# Fitting a minibinder to the loops and helices of a metal-sulfur cluster assembly factor

The surface our binder covers belongs to a bacterial metal-sulfur cluster assembly factor. It is built from several loops and from helices near the end of the chain, and it mixes charged side chains with hydrophobic ones.

The target sequence: MDTVREALRSVVDPELHLNIVDLGLIYSIKESAPGKVHITMTLTTPGCPVGSAILQAVERVVEQLPGIEEVDVELTFEPRWTPEFITDEGRRFLNML

The starting design, a helical minibinder of 90 residues: SNMAKLFAAIETLQIKLVLKFIDEAKSVSDKDLQKLIEKLAKEFKKKADELAAKVKGVDEKAFQAEKQFRLDQAKEKAQIIADKKIARNQ

In silico complex, binder last:
Amino acid sequence: MDTVREALRSVVDPELHLNIVDLGLIYSIKESAPGKVHITMTLTTPGCPVGSAILQAVERVVEQLPGIEEVDVELTFEPRWTPEFITDEGRRFLNML
Amino acid sequence: SNMAKLFAAIETLQIKLVLKFIDEAKSVSDKDLQKLIEKLAKEFKKKADELAAKVKGVDEKAFQAEKQFRLDQAKEKAQIIADKKIARNQ
Repeated sequence: MDTVREALRSVVDPELHLNIVDLGLIYSIKESAPGKVHITMTLTTPGCPVGSAILQAVERVVEQLPGIEEVDVELTFEPRWTPEFITDEGRRFLNML
Repeated sequence: SNMAKLFAAIETLQIKLVLKFIDEAKSVSDKDLQKLIEKLAKEFKKKADELAAKVKGVDEKAFQAEKQFRLDQAKEKAQIIADKKIARNQ
């Protein structure tokens, strides 16, 4: 699953310019069966206008990884995203802006 | 567009306000949390005005609405965090 998490760092929120892993949008990455990945994630707000593009990019990036047969991306707002979920690296990035 | 870039920068300021509140609230008594929120709100307004001043052709009515919307959102999030902190200390 570390390979999936690292690939997800290539998906960037186009408004904040920060990758979605450091933004804290990925709640879990689980392998339900060999090559079948379930990703639970959120968005910074429920009405995020770029949300569908982010979800599509997540699916596309993971589907392209070797050995991945199926990707299921679950969007949730439980818990609601909060800036507390931003990683230390993400905070350093945002402070440089 | 210039307005879209301005609004994205204001959203970044909004997130920074909440993060700064989380940090500074660690060293502030529960009774002073509201003062901290208002201090950071003033800083947000100043920085948002500074960002807008650098942008040519700003729709002033749209900017003021976005600024106020983002500030209200940030204060609400900070208030929720403050209320949780006070409850844990009870």

Every structure and outcome here is computed, with no assay behind it. Each step makes one substitution in the parent, meaning the best design so far, and compares the two.

At the outset, the binder's first helix supplies most of the interface, running from the target's Glu15 and Leu16 across Pro83 and Glu84 to Arg91, Leu94 and Leu97. The third helix also reaches the target's Glu84.

## Along the first helix

We begin with A8L. The binder's Ala8 only grazes the target's Glu15. The predicted effect of A8L is a severe impairment. The variant cannot be placed on the target with confidence, so there are no new contacts to read. Leucine may simply need more room than this spot offers.

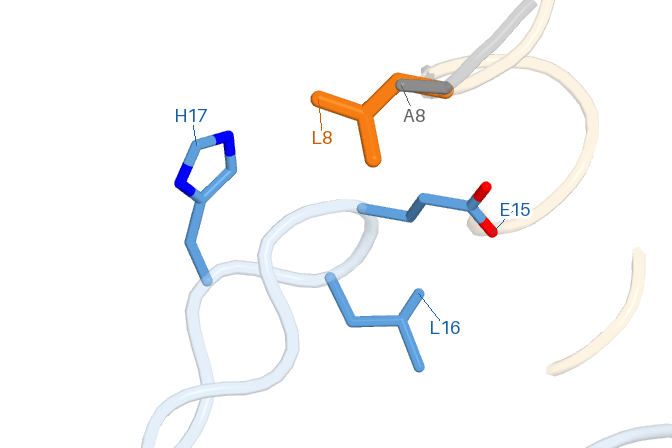
A8L near the target's Glu15, Leu16 and His17, with the old side chain in gray, the new one in orange and target residues in blue. Here and below, any dashes link polar atoms that lie close in one sampled model; the discussion ignores those that don't recur across predictions.

A8K puts a positive charge at the same position, where alanine brushes the target's Glu15. Compared with the parent, it produces much looser predicted binding, again without a reliable placement. Lysine could in principle pair with the glutamate, but any attraction seems to be outweighed by the cost of a longer side chain.

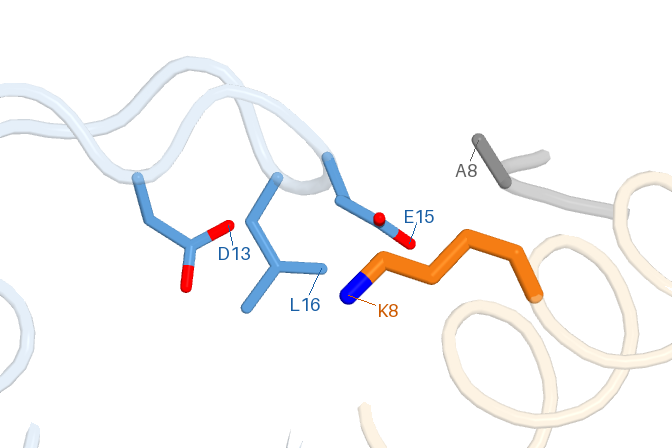
A8K beside the target's Asp13, Glu15 and Leu16.

Further along the helix, I22N replaces an isoleucine that rests against the target's Glu84. The I22N form is predicted to grip the target far less tightly, and its position becomes uncertain. Glutamate has a short hydrocarbon stem beneath its charged tip, and isoleucine probably covers that stem better than a polar asparagine can.

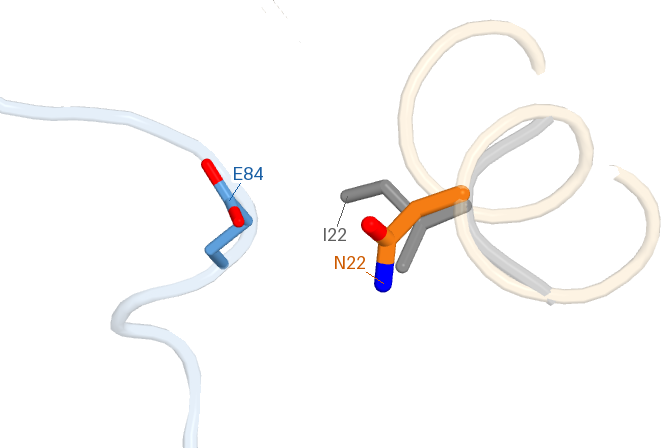
I22N overlaid on the parent's pose, next to the target's Glu84.

L19D changes the binder's Leu19, which lies against the target's Pro83 and Arg91. The prediction for L19D is a major impairment, with no trustworthy bound arrangement. An acid near an arginine sounds attractive, but leucine offers a nonpolar surface to the proline ring and the arginine's stem. Aspartate likely sacrifices that fit and is costly to shield from water.

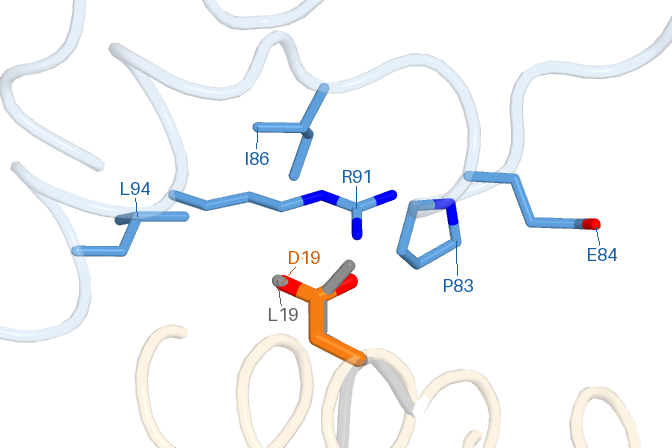
L19D overlaid on the parent's pose, among the target's Pro83, Glu84, Ile86, Arg91 and Leu94.

K16R keeps the charge of the binder's Lys16, which hydrogen bonds to the backbone of the target's Leu94 and Leu97. Relative to the parent, the modelled binding is much looser. No dependable pose emerges. Perhaps arginine's broad, flat tip does not fit where lysine's compact one meets the end of the target chain.

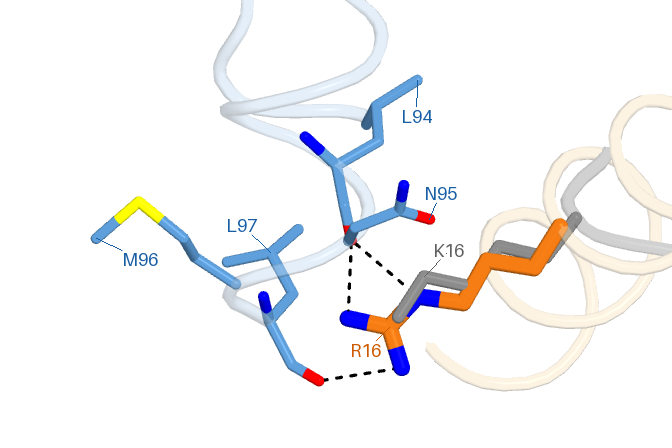
K16R near the target's Leu94, Asn95, Met96 and Leu97.

## The second and third helices

E43D shortens a glutamate in the binder's second helix that makes no lasting contact with the target. The E43D form is expected to grip the target more tightly, and it becomes the parent. Asp43 stays clear of the target too, although the binder's Phe69 now meets the target's Thr45. A small shift in the helices could be responsible, but the contacts do not show how.

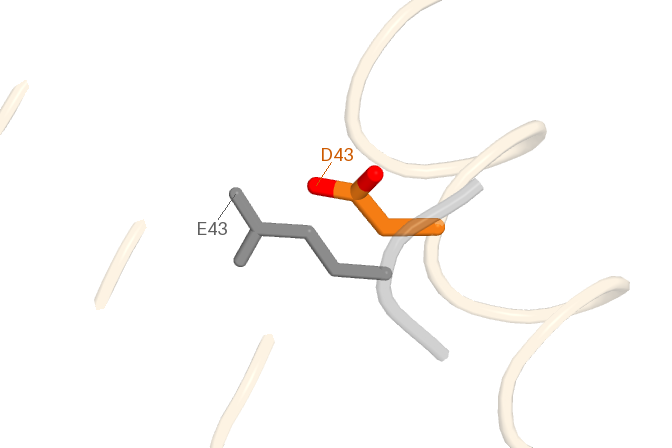
E43D, with no target residue close enough to be drawn.

On the third helix, I81F replaces an isoleucine that leans on the target's Glu84. I81F comes out as a probable improvement and is carried forward alongside E43D. Phenylalanine touches the same glutamate, so the contacts alone say little about why. Its wider face may cover more of the side chain in this parent.

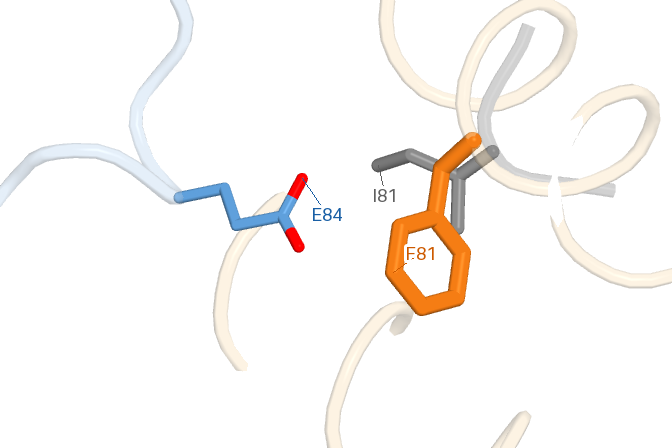
I81F next to the target's Glu84.

F81Y adds a hydroxyl to the ring that now sits against the target's Glu84. Compared with the parent, it produces roughly equivalent predicted binding. Tyrosine keeps the contact without forming a hydrogen bond, so the hydroxyl appears to add little. Phe81 stays.

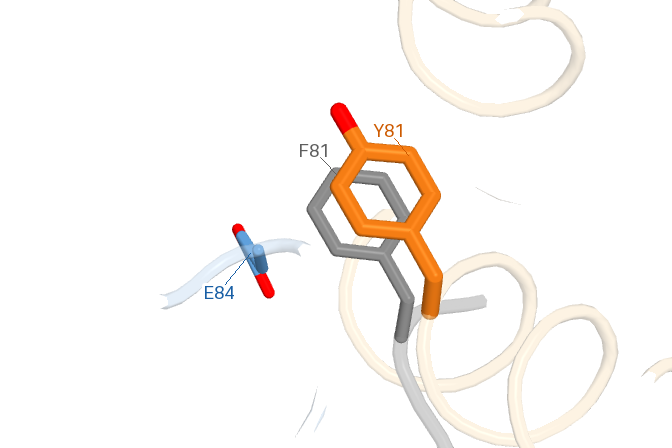
F81Y beside the target's Glu84.

## Facing the target's Glu15 and Leu16

E11A trims a binder residue with mixed relationships. In this parent, Glu11 touches the target's Leu16 and hydrogen bonds to Thr44, but it also sits near the like charge of Glu15. The E11A form is predicted to grip less tightly.

Alanine touches the target's Glu15 and loses both Leu16 and Thr44. Elsewhere, the binder's Thr12 reaches the target's Leu97, and the binder's Arg70 forms a salt bridge with Glu15, though the binder's Glu66 brings another negative charge close to it. The original glutamate's contacts seem to be worth more than its repulsion costs.

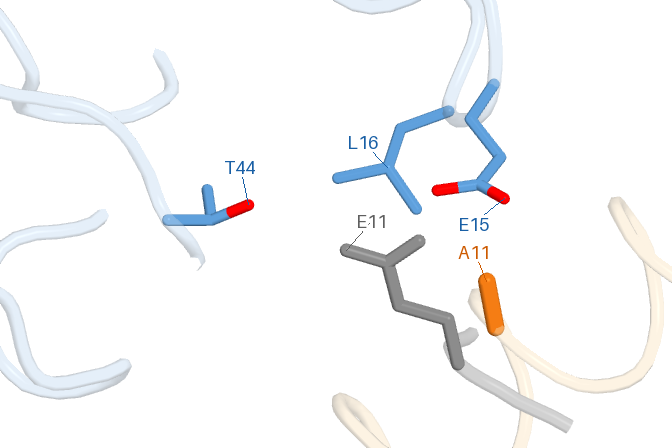
A view of E11A with the target's Glu15, Leu16 and Thr44.

A8Y offers an aromatic ring in place of the alanine that skims the target's Glu15. The computed result is a severe impairment, and the binder has no convincing placement. Hydrophobic, charged and aromatic replacements have now all fared alike here, which points to size as the shared problem.

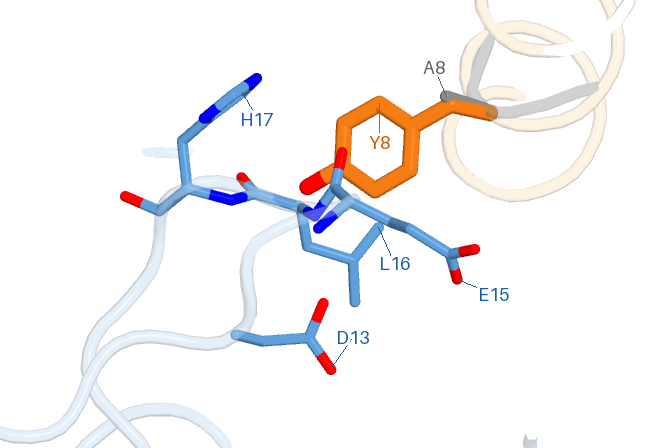
A8Y overlaid on the parent's pose, near the target's Asp13, Glu15, Leu16 and His17.

E11Y exchanges the binder's Glu11, with its contacts to the target's Leu16 and Thr44 and its proximity to Glu15, for an uncharged ring. Against the parent, it yields looser predicted binding. Tyrosine preserves the Thr44 hydrogen bond and lies against both Glu15 and Leu16. However, the binder's Lys77 loses a hydrogen bond to the backbone of the target's Trp81, so accommodating the ring may disturb the neighboring interface.

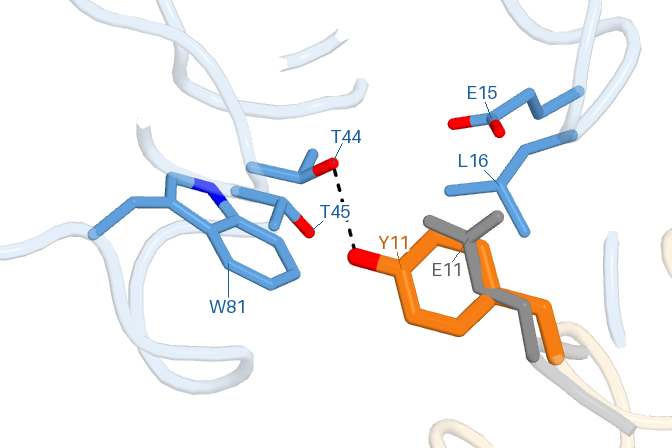
E11Y among the target's Glu15, Leu16, Thr44, Thr45 and Trp81.

E11I tries a branched hydrophobic residue where glutamate touches the target's Leu16 and bonds to Thr44. The E11I form is modelled as gripping far less tightly. Isoleucine retains only the Leu16 contact. It cannot hydrogen bond to the threonine, and its branching close to the backbone may suit the helix or the available space poorly. All three replacements remove the charge beside Glu15, yet none matches glutamate.

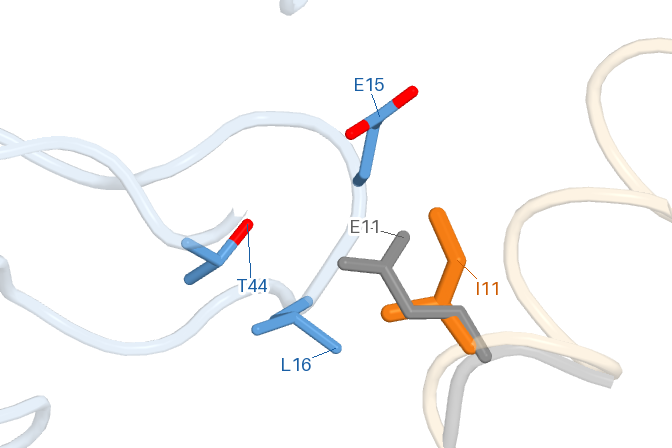
E11I near the target's Glu15, Leu16 and Thr44.

## The target's ridge from Trp81 to Glu84

I22H places histidine where the binder's Ile22 rests on the target's Glu84. I22H is predicted to be a major impairment, leaving the pose unresolved. Histidine and asparagine differ in size, but both are polar, which strengthens the inference that this position needs a hydrocarbon surface.

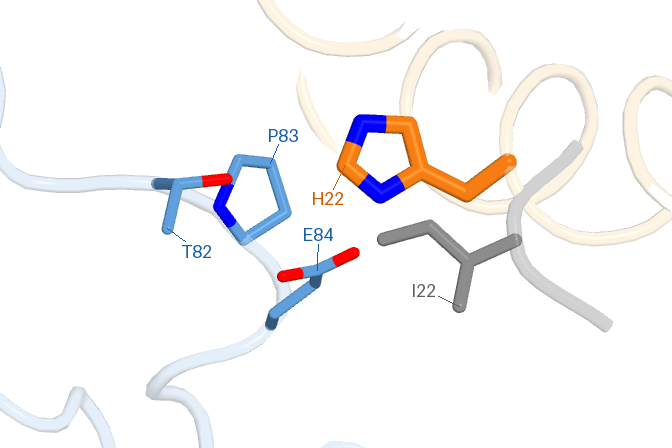
I22H overlaid on the parent's pose, by the target's Thr82, Pro83 and Glu84.

K84I replaces the binder's Lys84, which in this parent forms a salt bridge with the target's Glu84 (the matching numbers are a coincidence). Set against the parent, it produces much looser computed binding and no reliable complex. The binder's Ile22 and Phe81 already flank that glutamate with nonpolar groups, so removing the lysine plausibly leaves a partly covered charge without a partner.

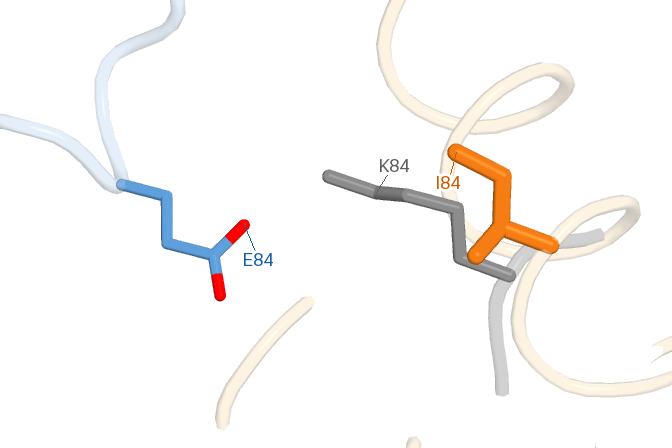
K84I beside the target's Glu84.

K77W changes another third-helix lysine. The binder's Lys77 hydrogen bonds to the backbone of the target's Trp81 and touches Pro83. The K77W form is predicted to grip the target far more tightly. It becomes the parent, joining E43D and I81F.

Tryptophan keeps the backbone hydrogen bond while spreading across the target's Trp81, Thr82 and Pro83. The binder's Ile80 also gains contact with Thr82, and its Thr12 with Leu97. The likely explanation is that tryptophan does two jobs: its ring NH can replace lysine as a hydrogen bond donor, and its broad face covers a largely nonpolar surface.

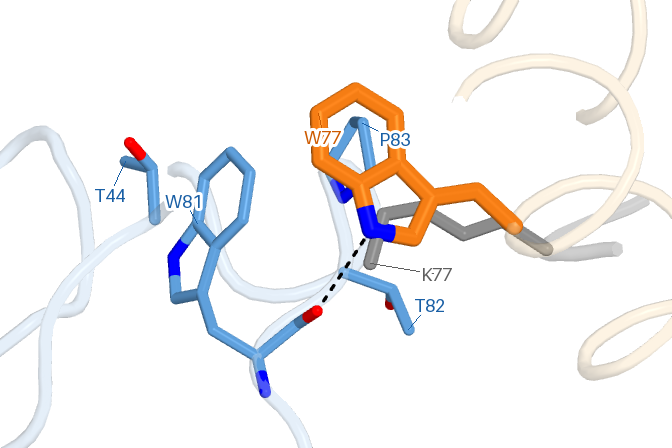
K77W with the target's Thr44, Trp81, Thr82 and Pro83.

F81W enlarges the binder's Phe81, which still rests against the target's Glu84. In the prediction, F81W is a probable wash. The new ring keeps the contact and adds a hydrogen bond to the glutamate, but that bond may only replace one that water would supply. The parent keeps phenylalanine.

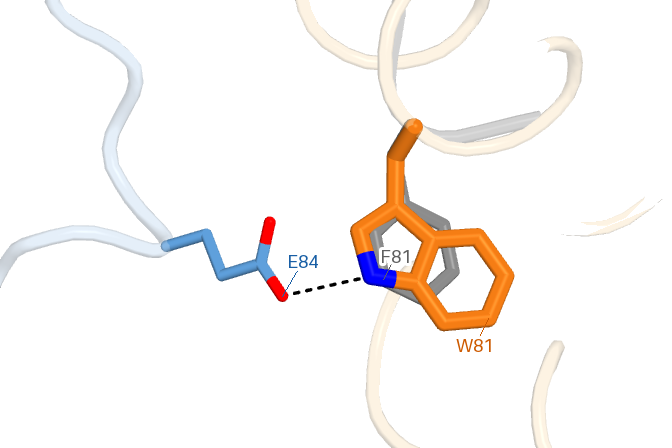
F81W next to the target's Glu84.

## The target's last helix and the neighboring Glu84

K16Q removes the charge from the binder's Lys16, which now touches the target's Leu94 as well as bonding to the backbone of Leu94 and Leu97. Compared with the parent, it gives about equivalent predicted binding, and lysine stays. Glutamine retains just the hydrogen bond to Leu94. Since arginine fared so poorly, albeit in an earlier parent, a slim hydrogen bond donor seems to matter more here than a positive charge.

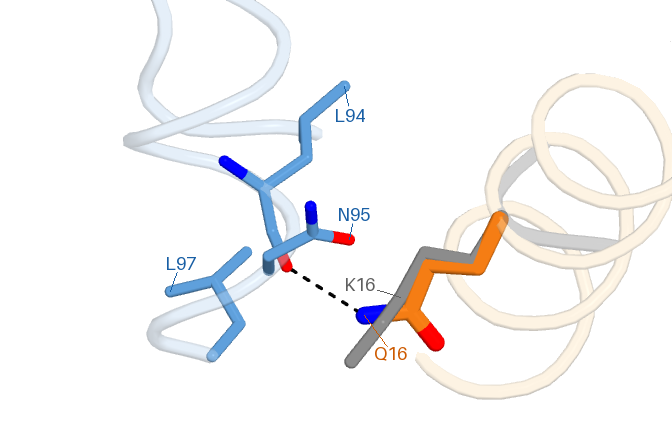
K16Q near the target's Leu94, Asn95 and Leu97.

L19I swaps the binder's leucine, set against the target's Pro83 and Arg91, for its isomer. The L19I form is expected to grip about as tightly, so Leu19 remains. Isoleucine keeps Arg91 and lets go of Pro83. Taken with the aspartate result, this suggests that nonpolar character counts for more than exact shape or the proline contact itself.

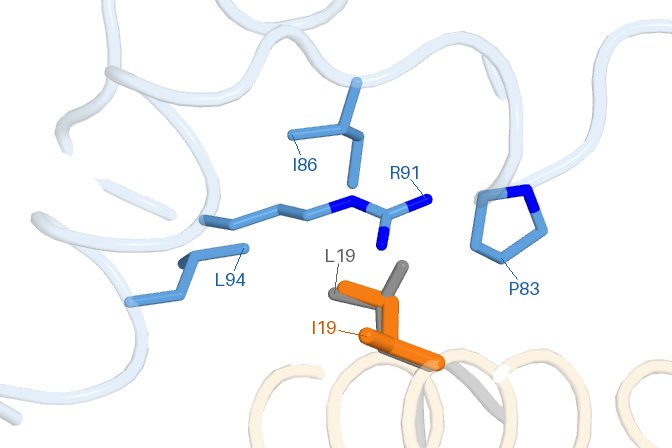
L19I among the target's Pro83, Ile86, Arg91 and Leu94.

F81I restores the binder's original residue where phenylalanine meets the target's Glu84. The computed verdict on F81I is a probable wash, and Phe81 is retained. Isoleucine touches the same glutamate. The ring's earlier advantage no longer shows, perhaps because Trp77 now secures this region: the value of a substitution can depend on the parent that receives it.

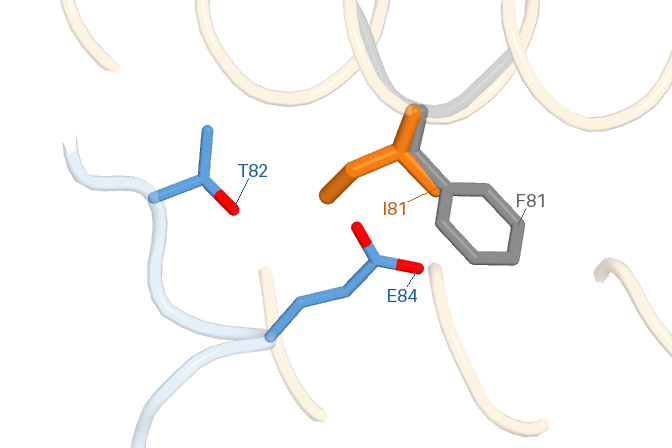
F81I beside the target's Thr82 and Glu84.

## The assembled interface

The best design overall carries E43D, I81F and K77W. It is predicted to bind far better than the start, with a confidently modelled interface.

Its sequence: SNMAKLFAAIETLQIKLVLKFIDEAKSVSDKDLQKLIEKLAKDFKKKADELAAKVKGVDEKAFQAEKQFRLDQAKEWAQIFADKKIARNQ

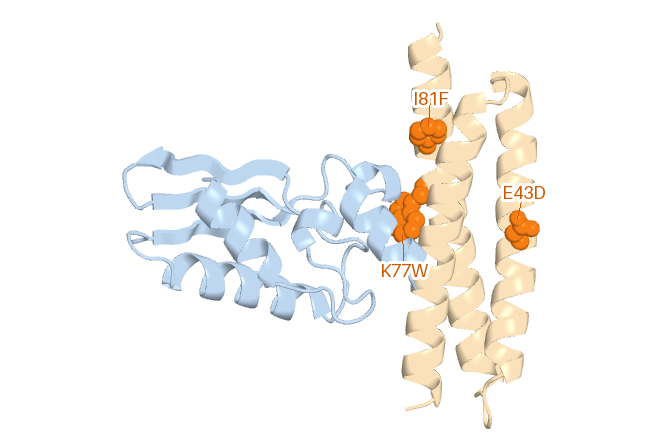
The final complex, with the target in pale blue, the binder in pale orange and side chains that differ from the start as orange spheres.

The predictions favor a binder that covers the target's ridge from Trp81 to Glu84 with nonpolar side chains while satisfying its polar groups. Tryptophan at binder position 77 does both and brings the largest predicted gain. Binder Ile15, Val18 and Leu19 surround the target's Pro83, with isoleucine also acceptable at 19. The target's Glu84 is best served by isoleucine at binder position 22 and lysine at 84, while position 81 accepts isoleucine or an aromatic ring once Trp77 is present.

Toward the edges, the predictions favor alanine at binder position 8, glutamate at 11, and lysine or glutamine at 16. Aspartate at 43 helps for reasons that remain unclear. The final model also pairs binder Asp23 with target Arg91 and binder Glu76 with target Arg80, and sets binder Phe69 and Gln73 against target Thr45, though no step changes those residues.

The choices to avoid, by these predictions, are bulk at binder position 8, arginine at 16, aspartate at 19, polar residues at 22, giving up the salt bridge at 84, and replacing Glu11 merely because a like charge sits nearby.